The target is a polyketide cyclase from Mycobacterium.

Target sequence: MHTYENWPQGNRPADVKAYFKDEIDIDAPTSTVWSWLSRPALYPYWYKGWPKVDFSTSKDAQLGPGDTFVAYVKGMKSPTNVIDFEPEHTIAWTGKRFGVRGVHSWVLAGNANSTLVVTEETLRGVLPSMFPKVFINAGHQMHRHWLKQLKAISEIMPYDRSLSVEDIYRMSYPSK

Starting minibinder sequence: MEEYKVIEAKEVKKGGGTKYIFEVYDIDDDEDVLLVFDKEKKKLYFSDADDPDDYEEFDPEYIPEFLETLQKIFKKFKK

Predicted structure:
Amino acid sequence: MHTYENWPQGNRPADVKAYFKDEIDIDAPTSTVWSWLSRPALYPYWYKGWPKVDFSTSKDAQLGPGDTFVAYVKGMKSPTNVIDFEPEHTIAWTGKRFGVRGVHSWVLAGNANSTLVVTEETLRGVLPSMFPKVFINAGHQMHRHWLKQLKAISEIMPYDRSLSVEDIYRMSYPSK
Amino acid sequence: MEEYKVIEAKEVKKGGGTKYIFEVYDIDDDEDVLLVFDKEKKKLYFSDADDPDDYEEFDPEYIPEFLETLQKIFKKFKK
Repeated sequence: MHTYENWPQGNRPADVKAYFKDEIDIDAPTSTVWSWLSRPALYPYWYKGWPKVDFSTSKDAQLGPGDTFVAYVKGMKSPTNVIDFEPEHTIAWTGKRFGVRGVHSWVLAGNANSTLVVTEETLRGVLPSMFPKVFINAGHQMHRHWLKQLKAISEIMPYDRSLSVEDIYRMSYPSK
Repeated sequence: MEEYKVIEAKEVKKGGGTKYIFEVYDIDDDEDVLLVFDKEKKKLYFSDADDPDDYEEFDPEYIPEFLETLQKIFKKFKK
């Protein structure tokens, strides 16, 4: 079982009414999956559809402990703060908006051939407490899409600094 | 145990139809959220109560579940 174990008090799965877990098997090394997952500045180029992510002007920028970034998912601004970080294994971050506070975790388990990615999120606050099913359903939809896009780009190749953002976009949105 | 408290719930009939307006206090986050449901347009808006013009709209797919919950809260609050 490869689940996140370092939940903050008050945002553990047992503490909230809105908790969801999704996972995917990726036919790529954990280092490859990590190279994409850990670079929020690049998400707009391989995460088909929207979100917008404000993190850094450098395409090479990689998450580290305590880093912050802003995700815009379905028009919802979500400032985030990294609270747990183990290279090639774990990222967990907090997100907050009025009426919603979340902890989102990622665990990678694998080897040089394949990676299991497990992502989980706990949501607390007035909105997920009033409407737990809505937030759970939307969360699954968003996270399952995210996992599929991560799988797609990771199974092509690892991030490499020679790739332009245009190259990444074309890999994810092939023309004819 | 309790994560929120309804402070105010009102029904406003004005212009183009009926709106339900809820002010809800987040106990753990110590802040107020404003929820406005427009019955005729079938739209739900939420915002910080201090900044109601900066609101978010919910995806229409989820409106039936929102409406069901809000109607139960409204009826309970007005009793």

All structures and binding outcomes here are computed predictions, with no experimental measurements behind them.

## Step 1: Positions 28 and 29

Does pairing the binder edits p.Asp28Glu and p.Asp29Glu sacrifice binding strength? No, predicted strength improves.

In this binder loop, Asp28 forms a salt bridge with target Arg124, whereas Glu28 bridges both Arg124 and Arg101. Residue 29 keeps its packing and salt bridge with Arg101. Glutamate's extra methylene plausibly helps the charge reach both arginines, though neither edit is tested alone. Both enter the parent sequence, the best design so far.

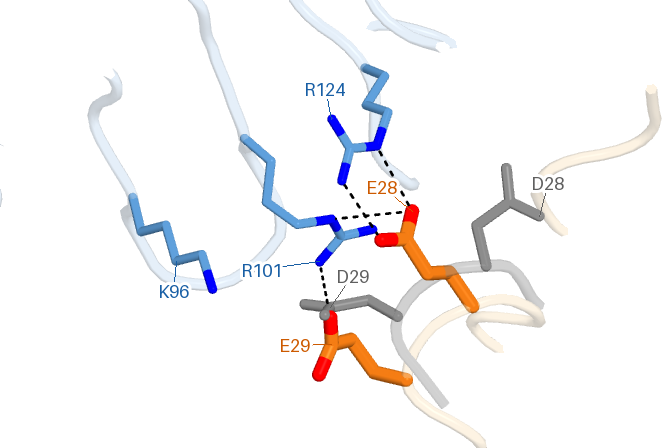
Edits p.Asp28Glu and p.Asp29Glu are shown with old side chains gray, new ones orange, and target Lys96, Arg101 and Arg124 blue. These views use one predicted model apiece and draw its polar contacts as dashes; the discussion ignores those that don't recur across predictions.

## Step 2: Positions 46 and 59

Would ordering p.Phe46Val with p.Asp59Asn give you a better binder? No, the prediction is for an equivalent one.

On binder strand 4, valine keeps phenylalanine's contacts with target Phe98 and Leu127 but loses Gly99. Neutralizing loop residue 59 removes its salt bridge to target Lys74. A new contact between binder Phe58 and target Phe135 may offset these losses. The parent sequence stands.

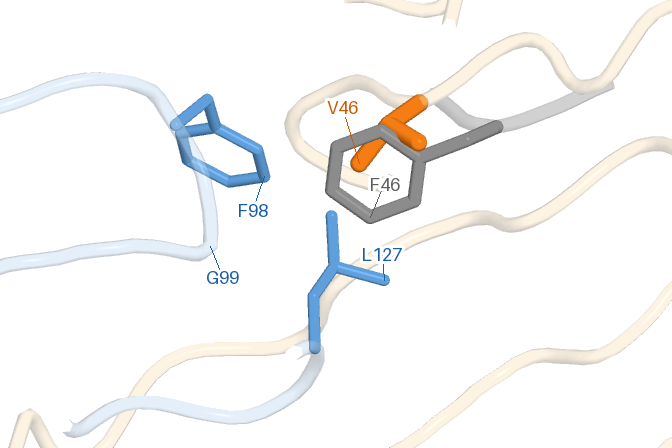
Edit p.Phe46Val is shown with target Phe98, Gly99 and Leu127.

## Step 3: Position 56

Relative to the parent sequence, should p.Glu56Asp raise or lower binding? Neither; predicted binding is about unchanged.

Both acids on binder strand 5 rest against target Met76, so shortening the side chain leaves a similar pairing of charge with a nonpolar neighbor. The edit is not kept.

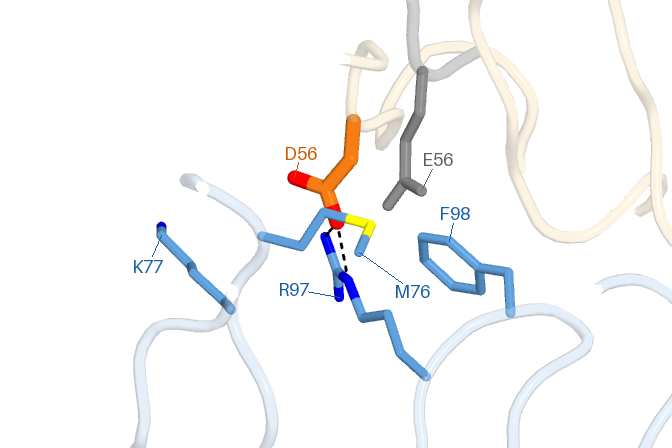
Edit p.Glu56Asp is shown with target Met76, Arg97 and Phe98.

## Step 4: Position 4

Is p.Tyr4Val harmful or helpful to the complex? Harmful, in the prediction.

Tyr4, on binder strand 1, spans target Val126, Ser129 and Met130, while valine reaches only Val126. Neighboring binder Glu3 also loses its hydrogen bond to the target Gly125 backbone and its packing against Ser129. A broad ring seems useful for covering this helical surface, and Tyr4 stays.

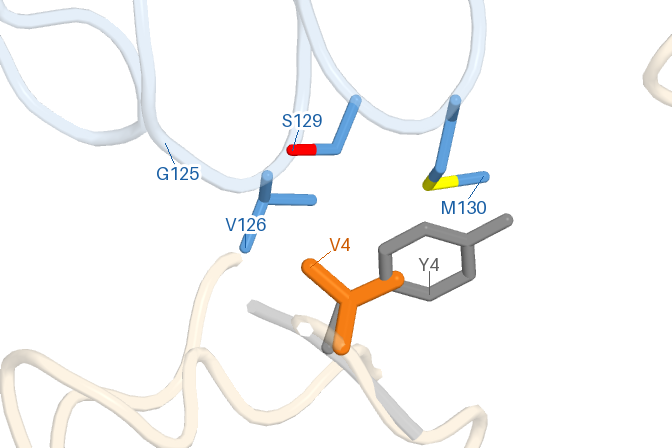
Edit p.Tyr4Val is shown with target Val126, Ser129 and Met130.

## Step 5: Positions 3 and 48

True or false: p.Glu3Tyr with p.Asp48Pro would boost affinity. True, predicted affinity goes up.

Binder loop residue 3 trades hydrogen bonds to target Gly125 and Ser129 for wider packing across Arg124, Gly125 and Ser129. On strand 4, proline replaces aspartate against target Phe98, giving that ring a nonpolar partner. Either change could explain the gain, and both are carried forward.

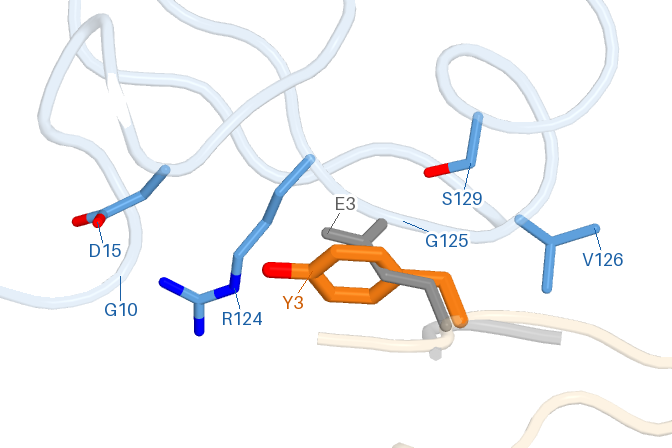
Edit p.Glu3Tyr is shown with target Gly10, Arg124, Gly125 and Ser129.

## Step 6: Position 66

Does p.Phe66Met give up binding strength? No, the modelled binding is stronger.

Phe66, on the binder's helix, touches target Phe131, Val134 and Phe135. Methionine keeps only Phe131, and binder Tyr62 loses a hydrogen bond to target Gln141. These losses do not explain the improvement, although a flexible side chain may fit more comfortably. Met66 joins the parent sequence.

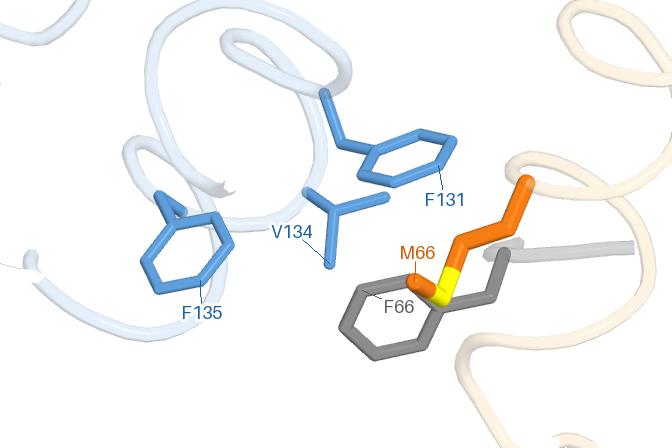
Edit p.Phe66Met is shown with target Phe131, Val134 and Phe135.

## Step 7: Positions 29 and 69

Would ordering p.Glu29Gln with p.Thr69Leu get you a better binder? No, a worse one is predicted.

Binder residue 29 exchanges its salt bridge to target Arg101 for a hydrogen bond, and Glu28 loses its own bridge to that arginine. On the helix, Leu69 adds target Met130 to threonine's Phe131 contact. Weaker charge pairing or the bulkier residue 69 could be responsible. Both edits are dropped.

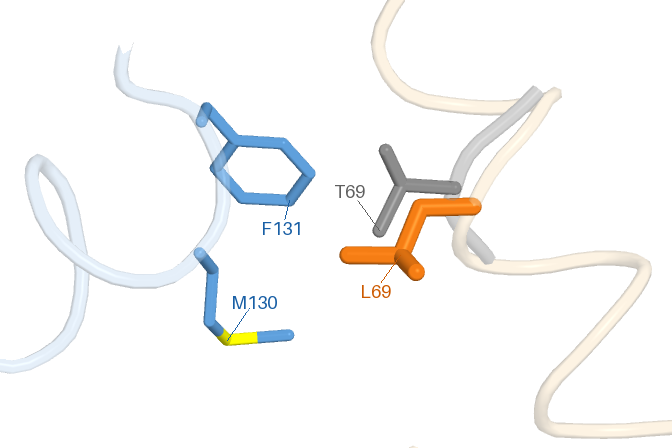
Edit p.Thr69Leu is shown with target Met130 and Phe131.

## Step 8: Positions 24 and 69

Would p.Val24Tyr with p.Thr69Trp be expected to raise or lower binding? Lower it, most likely.

On binder strand 2, Tyr24 adds target Val126 to valine's Met130 contact, while Trp69 touches Met130 in place of Phe131. The binder shifts, its Leu35 leaving target Phe131 and its Glu28 losing the bridge to target Arg101. The added bulk may crowd the interface, and neither edit is kept.

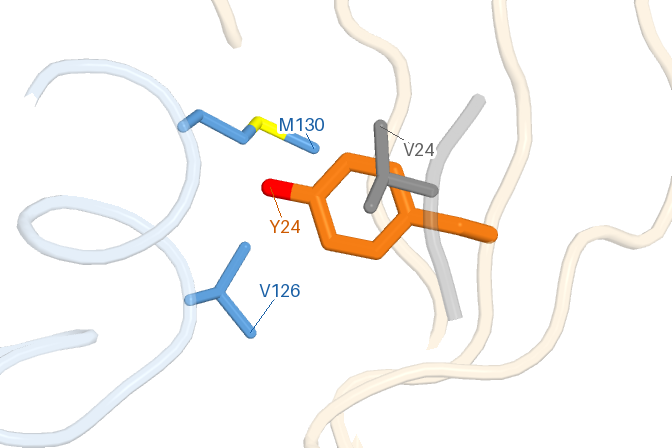
Edit p.Val24Tyr is shown with target Val126 and Met130.

## Step 9: Positions 1 and 3

Does p.Met1Asp with p.Tyr3Asp help or harm the complex? It is predicted to harm it.

Binder Met1 has no lasting target contact, and Asp1 only grazes target Lys17. In the current parent, Tyr3 hydrogen-bonds to the target Gly10 backbone and lies across Arg124, Gly125 and Ser129. Asp3 contacts only Ser129, with a hydrogen bond. Lost coverage is a plausible cause, though the edits are not separated. Both are discarded.

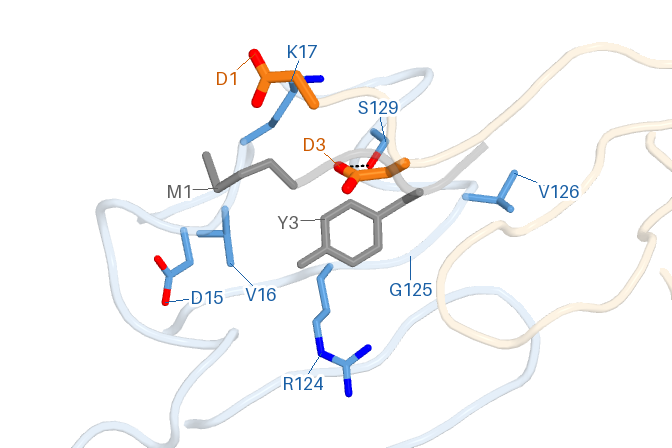
Edits p.Tyr3Asp and p.Met1Asp are shown with target Lys17, Arg124, Gly125 and Ser129.

## Step 10: Position 56

True or false: p.Glu56Ile would increase affinity. True, computed affinity rises.

By now, binder Glu56 merely brushes target Phe98. Isoleucine packs against target Met76, a nonpolar match that neither acid offers. Binder Glu29 also gains a salt bridge to target Lys96, and binder Phe46 reaches target Val126, so part of the benefit may be indirect. Ile56 enters the parent sequence.

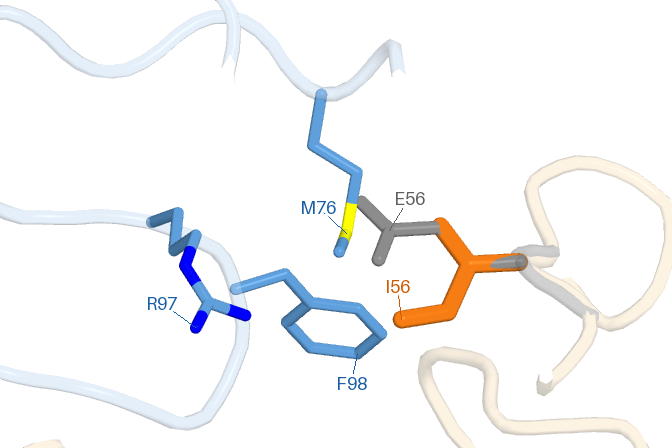
Edit p.Glu56Ile is shown with target Met76, Arg97 and Phe98.

## Step 11: Position 54

Does p.Asp54Asn sacrifice binding strength? No, predicted strength is preserved.

Neither side chain at this binder loop position holds on to the target, so the charge appears dispensable. The parent sequence is unchanged.

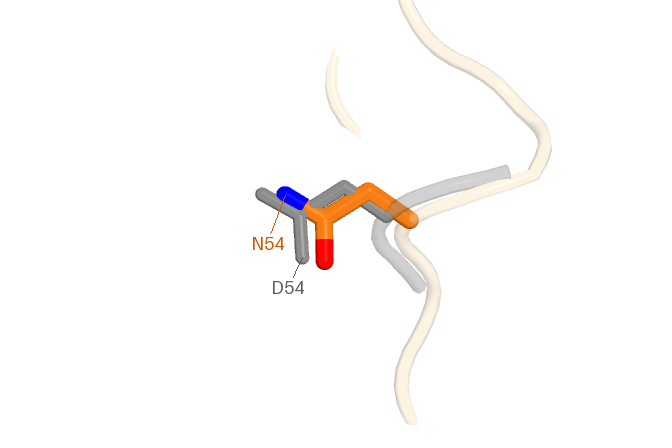
Edit p.Asp54Asn is shown, with no target residue close enough to draw.

## Step 12: Position 79

Would ordering p.Lys79Gln give you a better binder? No, the two are expected to be equivalent.

The binder's last residue makes no persistent target contact as lysine or glutamine, which probably explains the indifference. Lys79 stays.

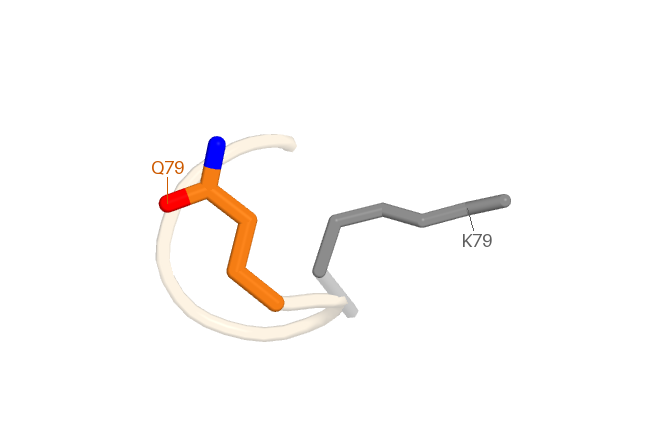
Edit p.Lys79Gln is shown, with no target residue within drawing range.

## Step 13: Position 69

Should p.Thr69Ile raise or lower binding relative to the parent sequence? Lower it, and by a large predicted margin.

Both threonine and isoleucine pack against target Phe131 from the binder's helix, so the contacts do not explain the drop. The site may need threonine's small size or its hydroxyl, which would also fit the results with leucine and tryptophan. Thr69 stays.

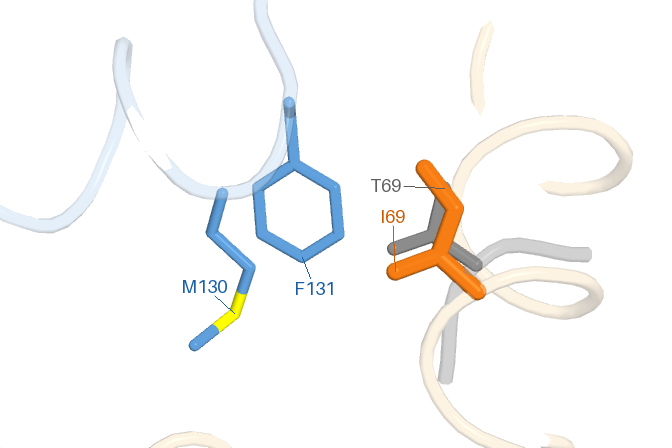
Edit p.Thr69Ile is shown with target Met130 and Phe131.

## Step 14: Positions 23 and 69

Is p.Glu23Lys with p.Thr69Ile harmful or helpful? Very harmful, according to the prediction.

In the parent, Glu23 on binder strand 2 has no regular target partner, and Thr69 meets target Phe131. The variant cannot be placed reliably, so its contacts are unknown. Ile69 alone causes a large drop, leaving the effect of the charge reversal unclear. Neither edit is kept.

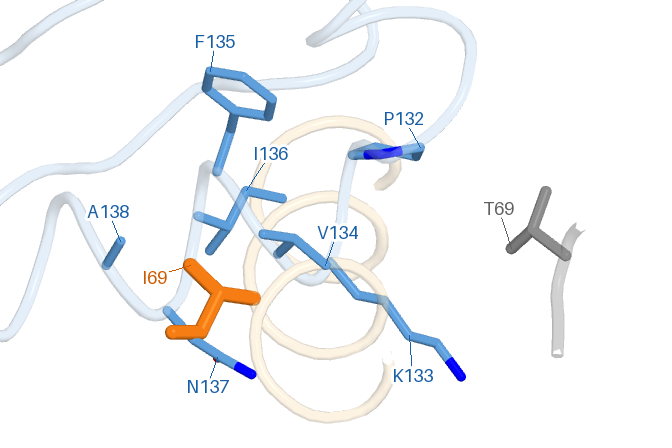
Edit p.Thr69Ile is shown near target Lys133, Val134 and Phe135, with the variant laid onto the parent's pose.

## Step 15: Positions 3 and 56

True or false: p.Tyr3Phe with p.Ile56Arg would boost affinity. False; predicted affinity goes down.

Without the hydroxyl, binder residue 3 keeps target Arg124 and Ser129 but loses Gly125 and the hydrogen bond to Gly10. Binder Arg56 touches target Met76 and Phe98, but returns a charge to that nonpolar patch. Either edit could be costly, and both are set aside.

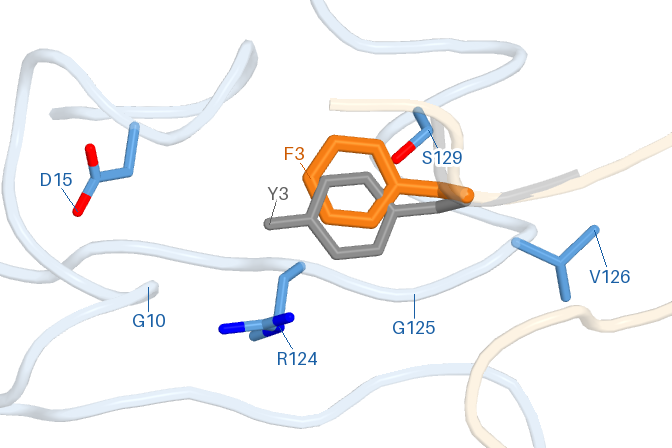
Edit p.Tyr3Phe is shown with target Gly10, Arg124, Gly125 and Ser129.

## Step 16: Positions 39 and 69

Does p.Lys39Tyr with p.Thr69Ile cost binding strength? Yes, a great deal of predicted strength is lost.

Binder loop residue 39 forms no stable target contact either way. Ile69 still meets target Phe131, but binder Glu28 loses target Arg101 and binder Phe46 loses target Gly99. Given step 13, Ile69 is the likely cause. The parent sequence stands.

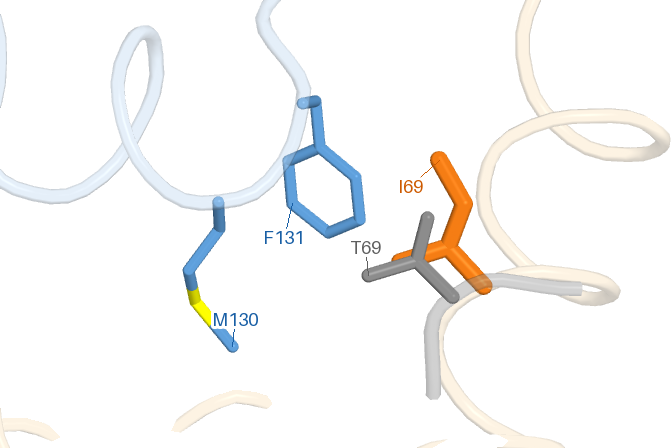
Edit p.Thr69Ile is shown beside target Met130 and Phe131.

## Step 17: Positions 19 and 54

Would ordering p.Lys19Tyr with p.Asp54Asn get you a better binder? No, the prediction is about the same.

Neither binder residue 19, on strand 2, nor loop residue 54 engages the target steadily before or after editing. The new ring apparently has no target surface to cover. Neither edit is adopted.

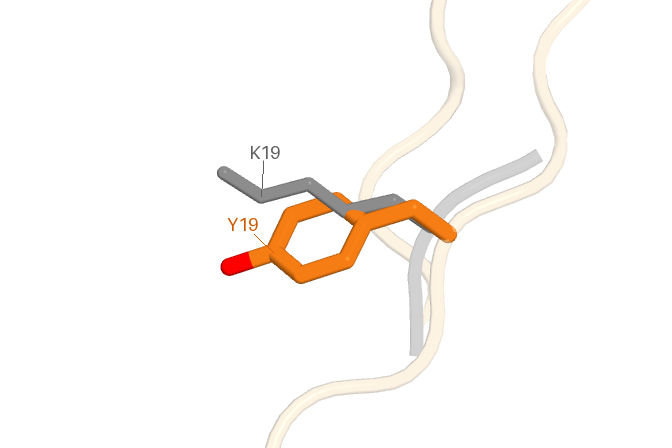
Edit p.Lys19Tyr is shown, with no target residue near enough to draw.

## Step 18: Positions 9 and 69

Would p.Ala9Val with p.Thr69Ile be expected to raise or lower binding? Lower it sharply, most likely.

In the parent, Ala9 on binder strand 1 lacks a consistent target contact, while Thr69 sits against target Phe131. The variant's placement is too uncertain to read new contacts. Ile69 is again the probable cause, and both edits are dropped.

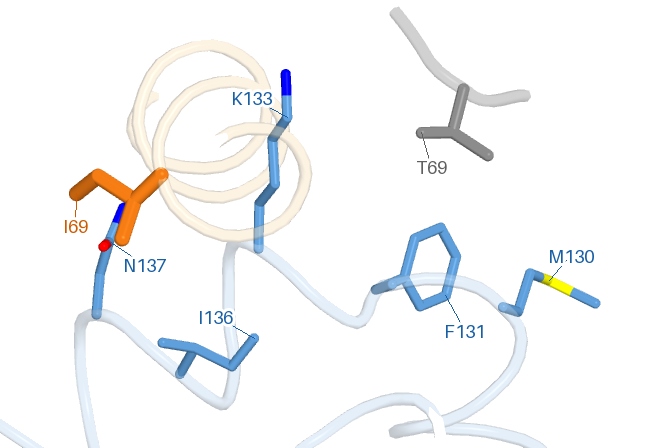
Edit p.Thr69Ile is shown near target Met130, Phe131 and Lys133, with the variant overlaid on the parent's pose.

## What the target wants

The best design comes from step 10 and carries p.Glu3Tyr, p.Asp28Glu, p.Asp29Glu, p.Asp48Pro, p.Glu56Ile and p.Phe66Met. It is predicted to bind far better than the starting design, with a confidently modelled interface.

Final sequence: MEYYKVIEAKEVKKGGGTKYIFEVYDIEEDEDVLLVFDKEKKKLYFSPADDPDDYIEFDPEYIPEMLETLQKIFKKFKK

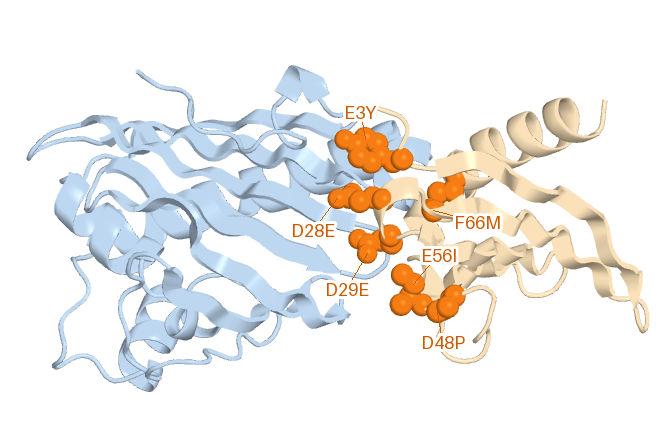
The whole final complex is shown with the target pale blue, the binder pale orange, and side chains that differ from the start as orange spheres.

The predictions favor broad coverage of the target's Arg124 to Met130 stretch by binder Tyr3 and Tyr4, with a hydroxyl at position 3 to reach target Gly10. They also favor glutamates at binder positions 28 and 29, facing target Lys96, Arg101 and Arg124. The evidence for positions 3, 28 and 29 comes from paired edits.

Against target Met76 and Phe98, the favored binder residues are nonpolar: Ile56 and, less certainly, Pro48. Phe46 also packs against Phe98, though valine there seems tolerable. Around target Phe131, the predictions favor flexible Met66 and small, polar Thr69, alongside binder Leu35 and Leu70.

They argue against shrinking binder Tyr3 or Tyr4, neutralizing the acidic loop, or placing a charge at position 56, and they offer no gain from the edits at positions 19, 54 and 79. Above all, they favor leaving Thr69 alone: every variant with a larger residue there is predicted to bind worse.